Editing a nanobody against a bacterial DUF5329 protein

A surface rich in lysine, arginine, asparagine and serine is comfortable in water, and a binder must repay the cost of displacing that water. This was the problem on the bacterial DUF5329 domain-containing protein, at a site where helices and loops mixed such polar residues with leucine, methionine and tyrosine. All structures and binding effects described here were predicted by computer, and none was measured.

The target sequence was: MNPFLKLCLFLLLAGFGVQTQAATEVRNEARDIEALIQTVAHLQGATFLRNGSEYTAVKAAEHLRLKWKNAGSRVKTAEQFIDYCATRSSMSGETYRIRLVDGKTVDSAVFLRARLKELRGAPATARPATR

The starting nanobody (VHH) sequence was: QVQLQESGGGLVQAGGSLRLSCAASGRTISIDFYGWFRQAPGKEREFVAAIEVAFGSTKYVDSVKGRFTISRDNSKNTVYLEMNSLKPEDTAVYYCGALAPGTSGSLKPESIEYWGQGTQVTVSS

This is the structural model for those sequences.
């Protein structure tokens, strides 16, 4: 095997590692946002409080997805998604809230930031770059 | 960029009805809510009614509750204000307003991103 070929292959893998980390970070933001929406969609029995009205988990997830689509390029990170789409009504300024099945009420943004921290503390956030 | 054009204003007798229209064009997919505002002579522009694009949630100022109805036709990108039981106090220039997501929203005029040119409503006794 040509030693020069091994050196070139090693350098290409190192370059891919750096580029893969940047691409993983970009995909992680969109995948994190999707995971947050899915967390909302699967909170069976929870009540979502918006502008004085109550919504099911599925309807709340549909609302978040529409707001994400409408925000377009304004939302580049999962943190921006929470801030711009999931924190408060643009119409009223009222914070979005969740009444959980145990009766506790929490701000939607607080709940989603806690979930985001869980997603980013998982082993997948420490996984090696894709080659 | 969003453009808003109001229509449907005019002169009406007290107790009468009008329907205002607001035709929206441009990048309307990025709008989170539409609102109607009004400005009487010598007064500040005030909130009247709003509708959220996603699921049609509405809000009204107390003085128009039960008399005015805001609605939206997605197929025409048009917002309506049905005004019933009109009073002389409703006389004003009515403005359509719109706001995109990602701002600290409020129903105050200074929070609105896009305005129409306004349509006059005059209610005579």
């Amino acid at each position: 095997m040509n030693p020069f070929l091994k050196l070139c292959l090693f350098l290409l893998l190192a370059g891919f590692g750096v580029q893969t980390q940047a691409a993983t970070e970009v995909r992680n933001e969109a995948r994190d946002i999707e995971a947050l929406i899915q967390t909302v969609a699967h909170l069976q029995g929870a009540t979502f409080l918006r502008n004085g009205s109550e919504y099911t988990a599925v309807k709340a997830a549909e609302h978040l997805r529409l707001k994400w689509k409408n925000a377009g390029s304004r939302v580049k990170t999962a943190e921006q998604f929470i801030d711009y789409c999931a924190t408060r009504s643009s119409m009223s300024g009222e914070t979005y809230r969740i009444r959980l099945v145990d009766g506790k009420t929490v701000d939607s943004a607080v709940f989603l930031r806690a979930r985001l921290k869980e997603l980013r503390g998982a082993p997948a956030t420490a996984r090696p770059a894709t080659r | 960029q969003v453009q808003l054009q109001e229509s449907g204003g005019g002169l009406v007798q007290a107790g009468g009805s009008l329907r205002l229209s607001c035709a929206a064009s441009g990048r309307t997919i990025s709008i989170d809510f539409y609102g109607w505002f009004r400005q009487a002579p010598g007064k500040e522009r005030e909130f009247v009614a709003a509708i959220e694009v996603a699921f049609g949630s509405t809000k009204y100022v107390d003085s128009v509750k039960g008399r005015f109805t805001i609605s939206r036709d997605n197929s025409k990108n048009t917002v309506y204000l049905e005004m019933n039981s009109l009073k002389p106090e409703d006389t004003a220039v009515y403005y359509c307003g719109a706001l995109a997501p990602g701002t600290s929203g409020s129903l105050k005029p200074e929070s609105i991103e896009y305005w129409g040119q306004g349509t006059q409503v005059t209610v005579s006794s």

Residues are numbered sequentially along each chain, without an antibody numbering scheme. Every edit was made in the nanobody, and each mutant was built on and compared with the template, the best design up to that point. The starting design had no reliable placement on the target.

The first mutant, D32N+S57A+L99I, was predicted to bind worse. It removed a charge from CDR1 and a hydroxyl from CDR2, and moved a side-chain branch in CDR3. Neither version docked convincingly, so no contacts could explain the result, and the template stayed.

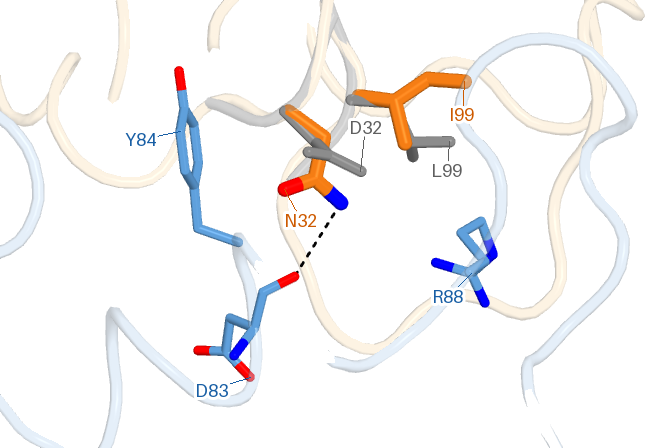
D32N and L99I with target D83, Y84 and R88, the old binder laid onto the new pose; in close-ups, old side chains are gray, new ones orange and target residues blue. These views use one predicted model apiece and draw its polar contacts as dashes; the text follows the consensus of the predictions, so the two can differ.

With A54R+A100R+G105D, predicted affinity fell. Three small residues in CDR2 and CDR3 became charged, and therefore costly to bury. The binding position remained uncertain, however, and the edits were dropped.

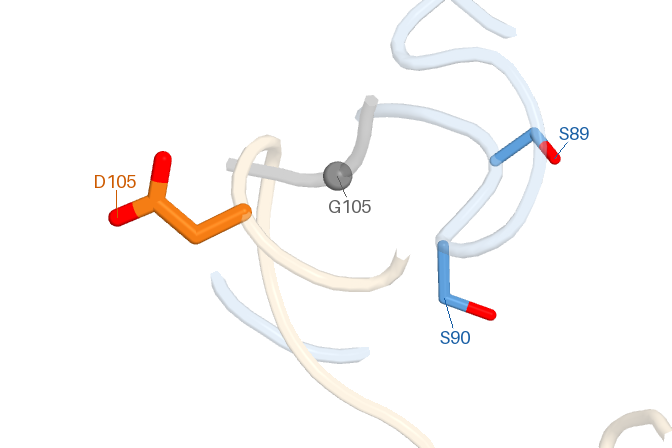
G105D with target S89 and S90.

D32G+F33A+G102I was predicted to bind worse than the template. It trimmed two neighboring CDR1 side chains and added nonpolar bulk to CDR3. This redistribution produced no dependable interface and was discarded.

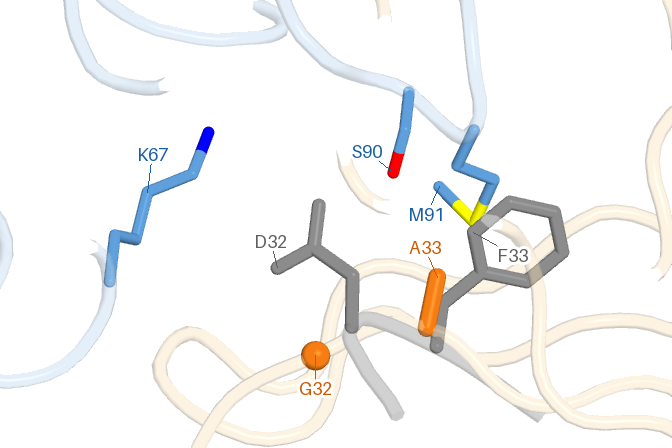
F33A and D32G with target K67, S90 and M91.

For D32Q+F55W+G102M, the prediction was weaker binding. CDR1 exchanged an acid for an amide, while CDR2 and CDR3 received larger hydrophobic groups. The extra surface found no clear seat on the target, and the template was kept.

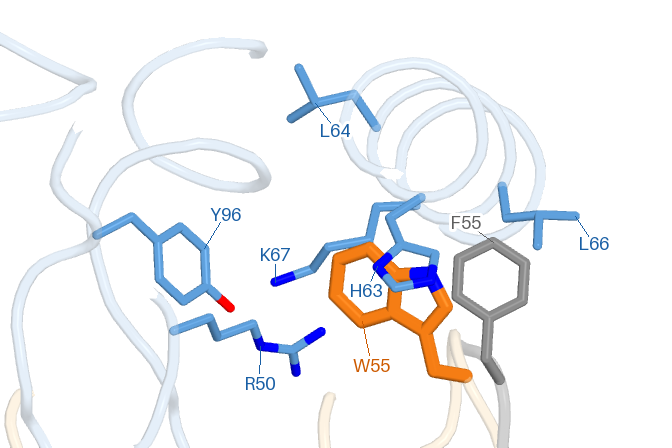
F55W with target R50, H63, L64, L66, K67 and Y96, the old binder laid onto the new pose.

E52N+G105S lowered predicted affinity. It shortened and neutralized a CDR2 acid and replaced a flexible CDR3 glycine with serine. With the complex still poorly defined, the cause was unclear, and neither edit was retained.

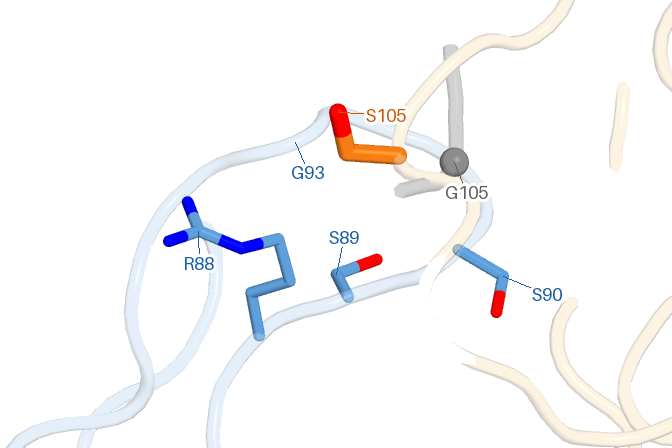
G105S with target R88, S89, S90 and G93.

The mutant I51L+A100R+G102E was expected to bind worse. It combined a conservative CDR2 swap with a pair of opposite charges in CDR3. No trustworthy contacts emerged, and it was set aside.

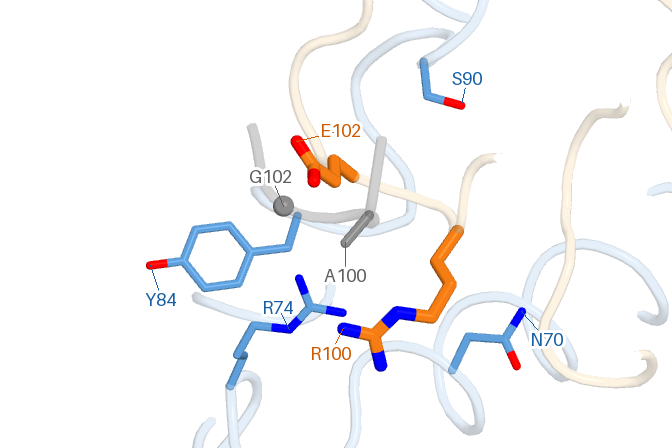
G102E and A100R with target N70, R74, Y84 and S90.

Predicted affinity fell with D32F+A50G. An aromatic ring replaced the CDR1 acid, and CDR2 lost a methyl group. The nanobody's orientation was too uncertain to interpret either edit, and the template stood.

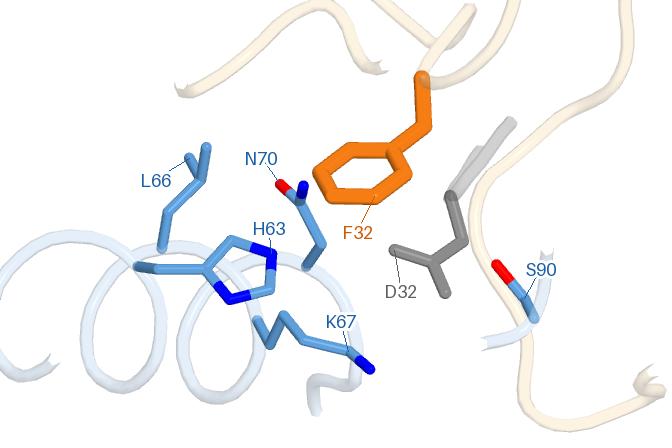
D32F with target H63, L66, K67, N70 and S90.

E52Y+P101E+E113Q was predicted to bind worse. It removed acids from CDR2 and CDR3 and put a new one in place of the rigid CDR3 proline. Docking remained unresolved, so the starting design continued as the template.

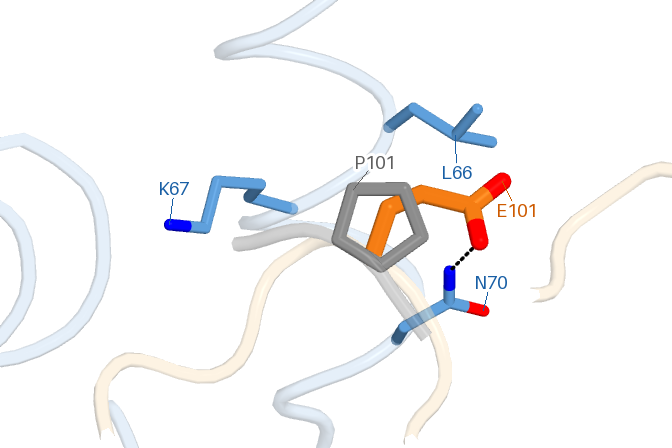
P101E with target L66, K67 and N70, the old binder laid onto the new pose.

S30G+L107V was predicted to bind better. The nanobody now had a credible position on the target. In CDR3, V107 rested against target M91 and formed a hydrogen bond with it, backbone to backbone, while G30 in CDR1 grazed target N70. Valine favors an extended backbone, which may have helped it pair with the target loop, and glycine may have eased the approach of CDR1. Their contributions could not be separated, and both entered the template.

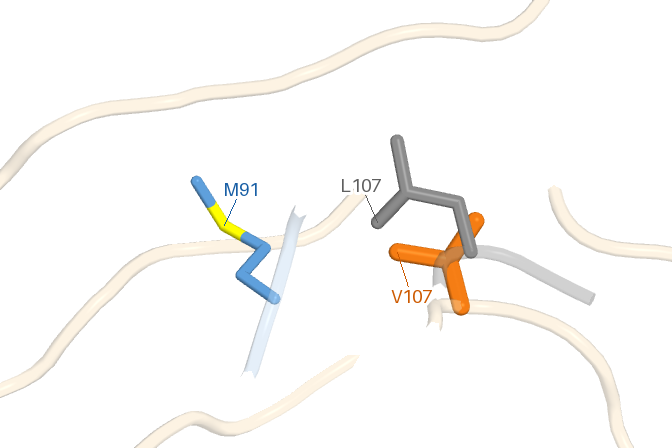
L107V with target M91.

With P101I alone, predicted affinity rose. The CDR3 proline had lain against target N70 and A71, its backbone hydrogen-bonded to target R74. Isoleucine gave up that bond but kept the other contacts and reached target Y84. Elsewhere, G30 gained a backbone hydrogen bond with the backbone of target N70, although D32 lost its packing against target S90 and E113 lost a salt bridge to target R74. A branched hydrocarbon spanning the two target helices, perhaps helped by a less constrained backbone, apparently outweighed those losses. The edit was carried forward.

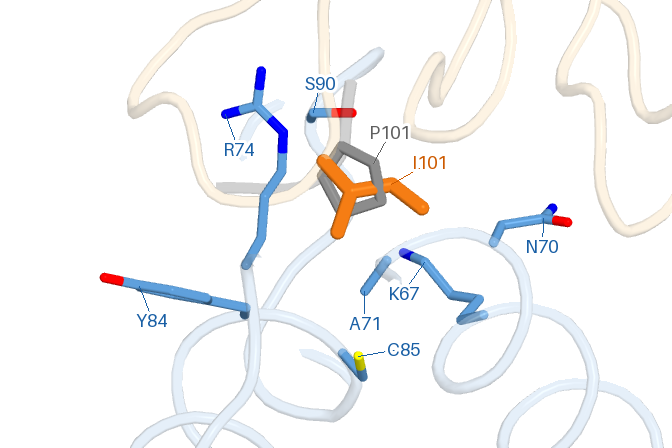
P101I with target K67, N70, A71, R74, Y84, C85 and S90.

The next mutant, F33L+A54V+S106G, was predicted to bind better. In CDR1, leucine preserved the phenylalanine's contacts with target S90 and M91. In CDR2, alanine had met only target K67, whereas valine also covered L66 and N70 on the same helix. In CDR3, G106 skimmed target residues S90 to G93 without the backbone hydrogen bond that serine had made to S90.

Around these edits, I31 gained a backbone hydrogen bond to target N70, D32 returned to target S90 and F55 reached target R50, while I101 drew away from target N70. Fuller coverage of the helix was a plausible source of the gain, since even lysine offers a hydrocarbon stem for valine to lean on. No edit was isolated, and all three joined the template.

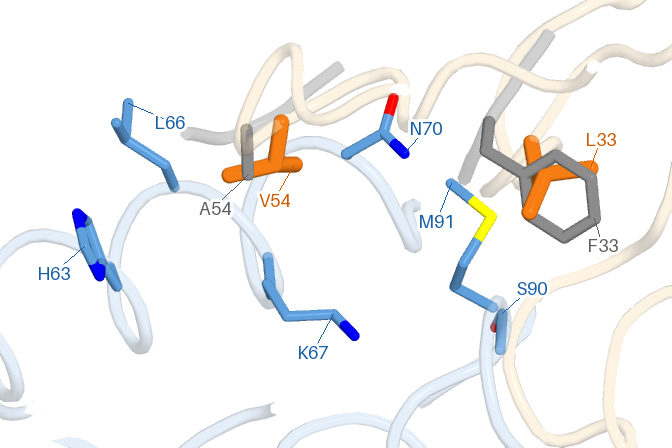
A54V and F33L with target H63, L66, K67, N70, S90 and M91.

I29F+A100L+T103G raised predicted affinity. I29 in CDR1 and A100 in CDR3 had made only glancing contacts near target R74. Now F29 lay against target S73 and R74, with a hydrogen bond from its backbone to R74, and L100 pressed on the same arginine. In CDR3, T103 had brushed target S90, and G103 brushed target R88 instead.

R27 also gained a backbone hydrogen bond to target R74, L99 met target S90, and I101 traded contact with target R74 for C85. V107 lost its backbone bonds to target S90 and M91. Arginine's long stem and flat end can support nonpolar packing, so surrounding it with larger side chains may have paid for those losses. The three edits were adopted together.

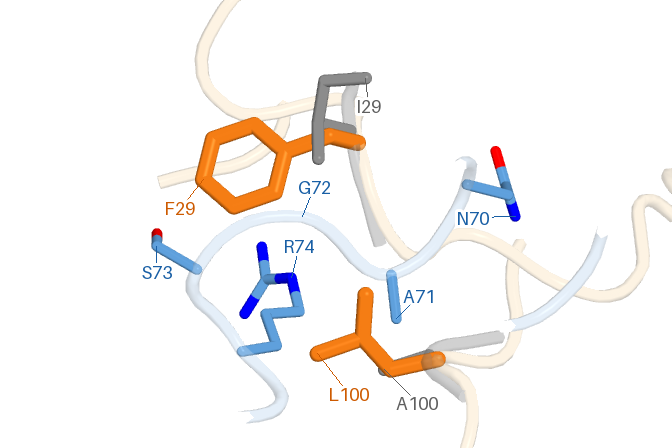
I29F and A100L with target N70, A71, G72, S73 and R74.

R27Y+V53N+V107I was predicted to bind worse. Tyrosine in CDR1 removed a positive charge close to target R74, kept the backbone bond to it, packed against it and added hydrogen bonds to target S73. In CDR2, N53 hydrogen-bonded to target N70, which valine had only grazed, and in CDR3, I107 still contacted target M91. However, F29 shifted from the side of target S73 and R74 toward G72, and L99 left target S90. The new polar bonds may have been worth less than the displaced packing, because they must compete with water. The template was unchanged.

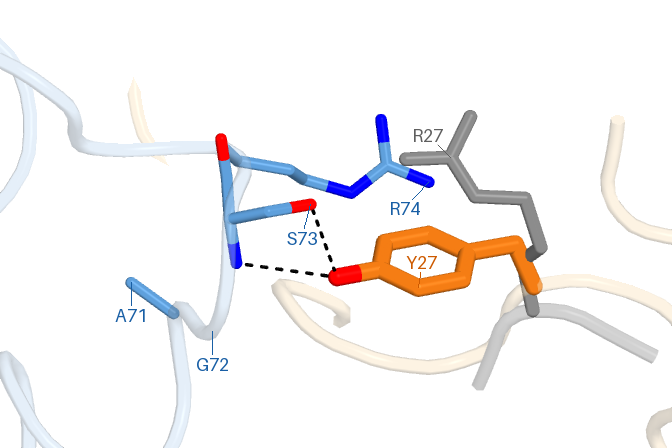
R27Y with target A71, G72, S73 and R74.

Predicted affinity fell sharply with L99A+L100V+G102L, all in CDR3. A99 lost the leucine's contact with target S90, while the shorter V100 still reached target R74. L102 settled against target Y84, which glycine had scarcely met, but its neighbor I101 lost target K67 and C85. Shrinking two side chains and enlarging another probably unseated this stretch of the loop. Blame could not be assigned to one edit, and all were rejected.

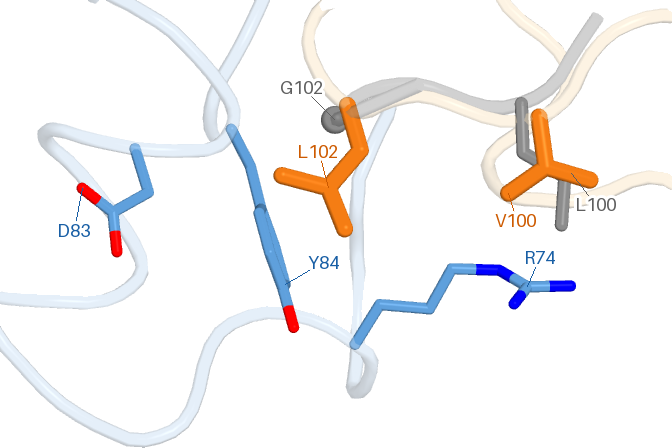
L100V and G102L with target R74, D83 and Y84.

S104D left predicted affinity about the same. Both serine and aspartate at this CDR3 position made only slight contact with target R88 and G93. No salt bridge formed despite the nearby arginine, suggesting that the side chain remained mostly in water. The template kept its serine.

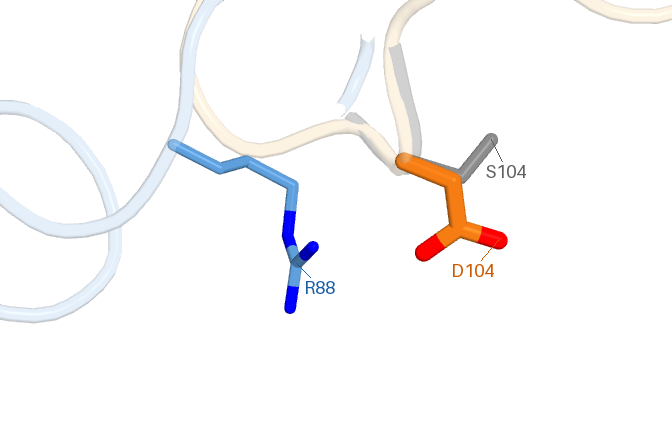
S104D with target R88.

G30S+V54A+S104G was predicted to bind worse. Restoring serine in CDR1 came with the loss of the backbone bond to target N70, and restoring alanine in CDR2 reduced the packing on target L66, K67 and N70 to light contact. G104 stayed marginal, near target R88. F55 picked up target K59, E62 and L66, but R27 and F29 lost their backbone bonds to target R74, and F29 left target S73. The pattern suggested a loosened hold by CDR1 and CDR2, and the template was retained.

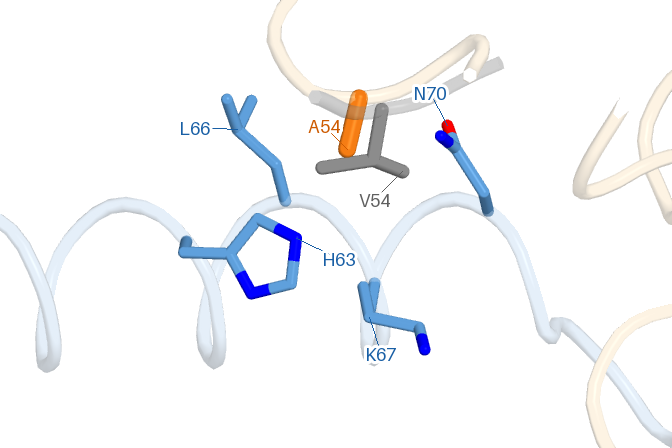
V54A with target H63, L66, K67 and N70.

D32Q+L100Q+S104D was predicted to bind much worse. In CDR1, D32 had formed a salt bridge with target K67 and a hydrogen bond with target S90. Glutamine lost both, although it still lay against S90 and bonded to the backbone of target Y84. Q100 continued to contact target R74, and D104 remained peripheral. Again R27 and F29 lost their backbone bonds to target R74, and F29 left target S73. Because S104D had made little difference alone, the loss probably came from removing the acid at 32, making 100 polar, or both. The mutant was discarded.

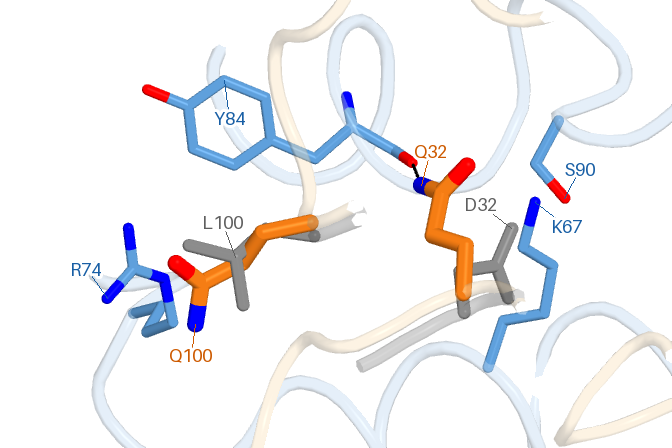
D32Q and L100Q with target K67, R74, Y84 and S90.

The best design overall was therefore the template carrying I29F+S30G+F33L+A54V+A100L+P101I+T103G+S106G+L107V. It was predicted to bind far better than the starting nanobody, with a confidently modelled interface.

Its sequence was: QVQLQESGGGLVQAGGSLRLSCAASGRTFGIDLYGWFRQAPGKEREFVAAIEVVFGSTKYVDSVKGRFTISRDNSKNTVYLEMNSLKPEDTAVYYCGALLIGGSGGVKPESIEYWGQGTQVTVSS

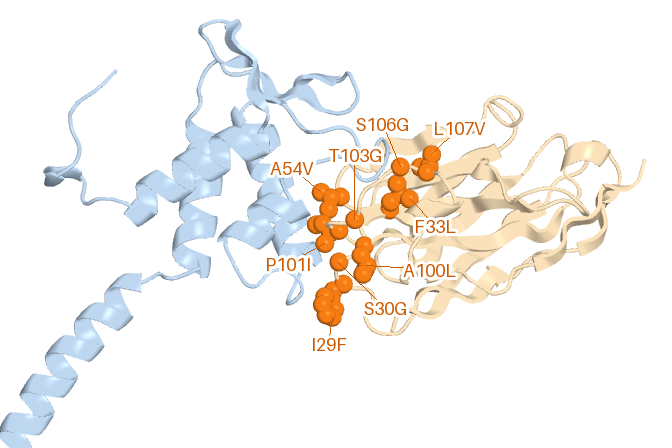
The whole final complex, with the target pale blue, the binder pale orange and side chains that differ from the start as orange spheres.

For this target, the predictions favored nonpolar packing against the helices and neighboring loops, supported by well-placed polar bonds. The clearest evidence was for isoleucine at binder position 101, which improved predicted binding on its own and finally contacted target K67, A71, Y84 and C85. Support for the other positions came from combined edits and modelled contacts. Aromatic F29 and aliphatic L100 flanked target R74, V54 covered target L66, K67 and N70, and F55 lay against target R50, H63, K67 and Y96. Target S90 and M91 gathered the aliphatic L33, L99 and V107, with binder A50, E52 and K59 also meeting the methionine.

Among polar features, the predictions favored a short acid at binder position 32, bridging target K67 and S90. They also favored backbone hydrogen bonds from R27 and F29 to target R74, from G30 and I31 to target N70, and from G106 to target S90, with glycine at 30 and 106 perhaps allowing the close approach. They argued against combinations that shrank the side chains at 54, 99 or 100, added bulk at 102, or removed the acid at 32. An extra acid at the edge of the site brought no predicted benefit, and neither did new hydrogen bonds that came at the expense of established packing.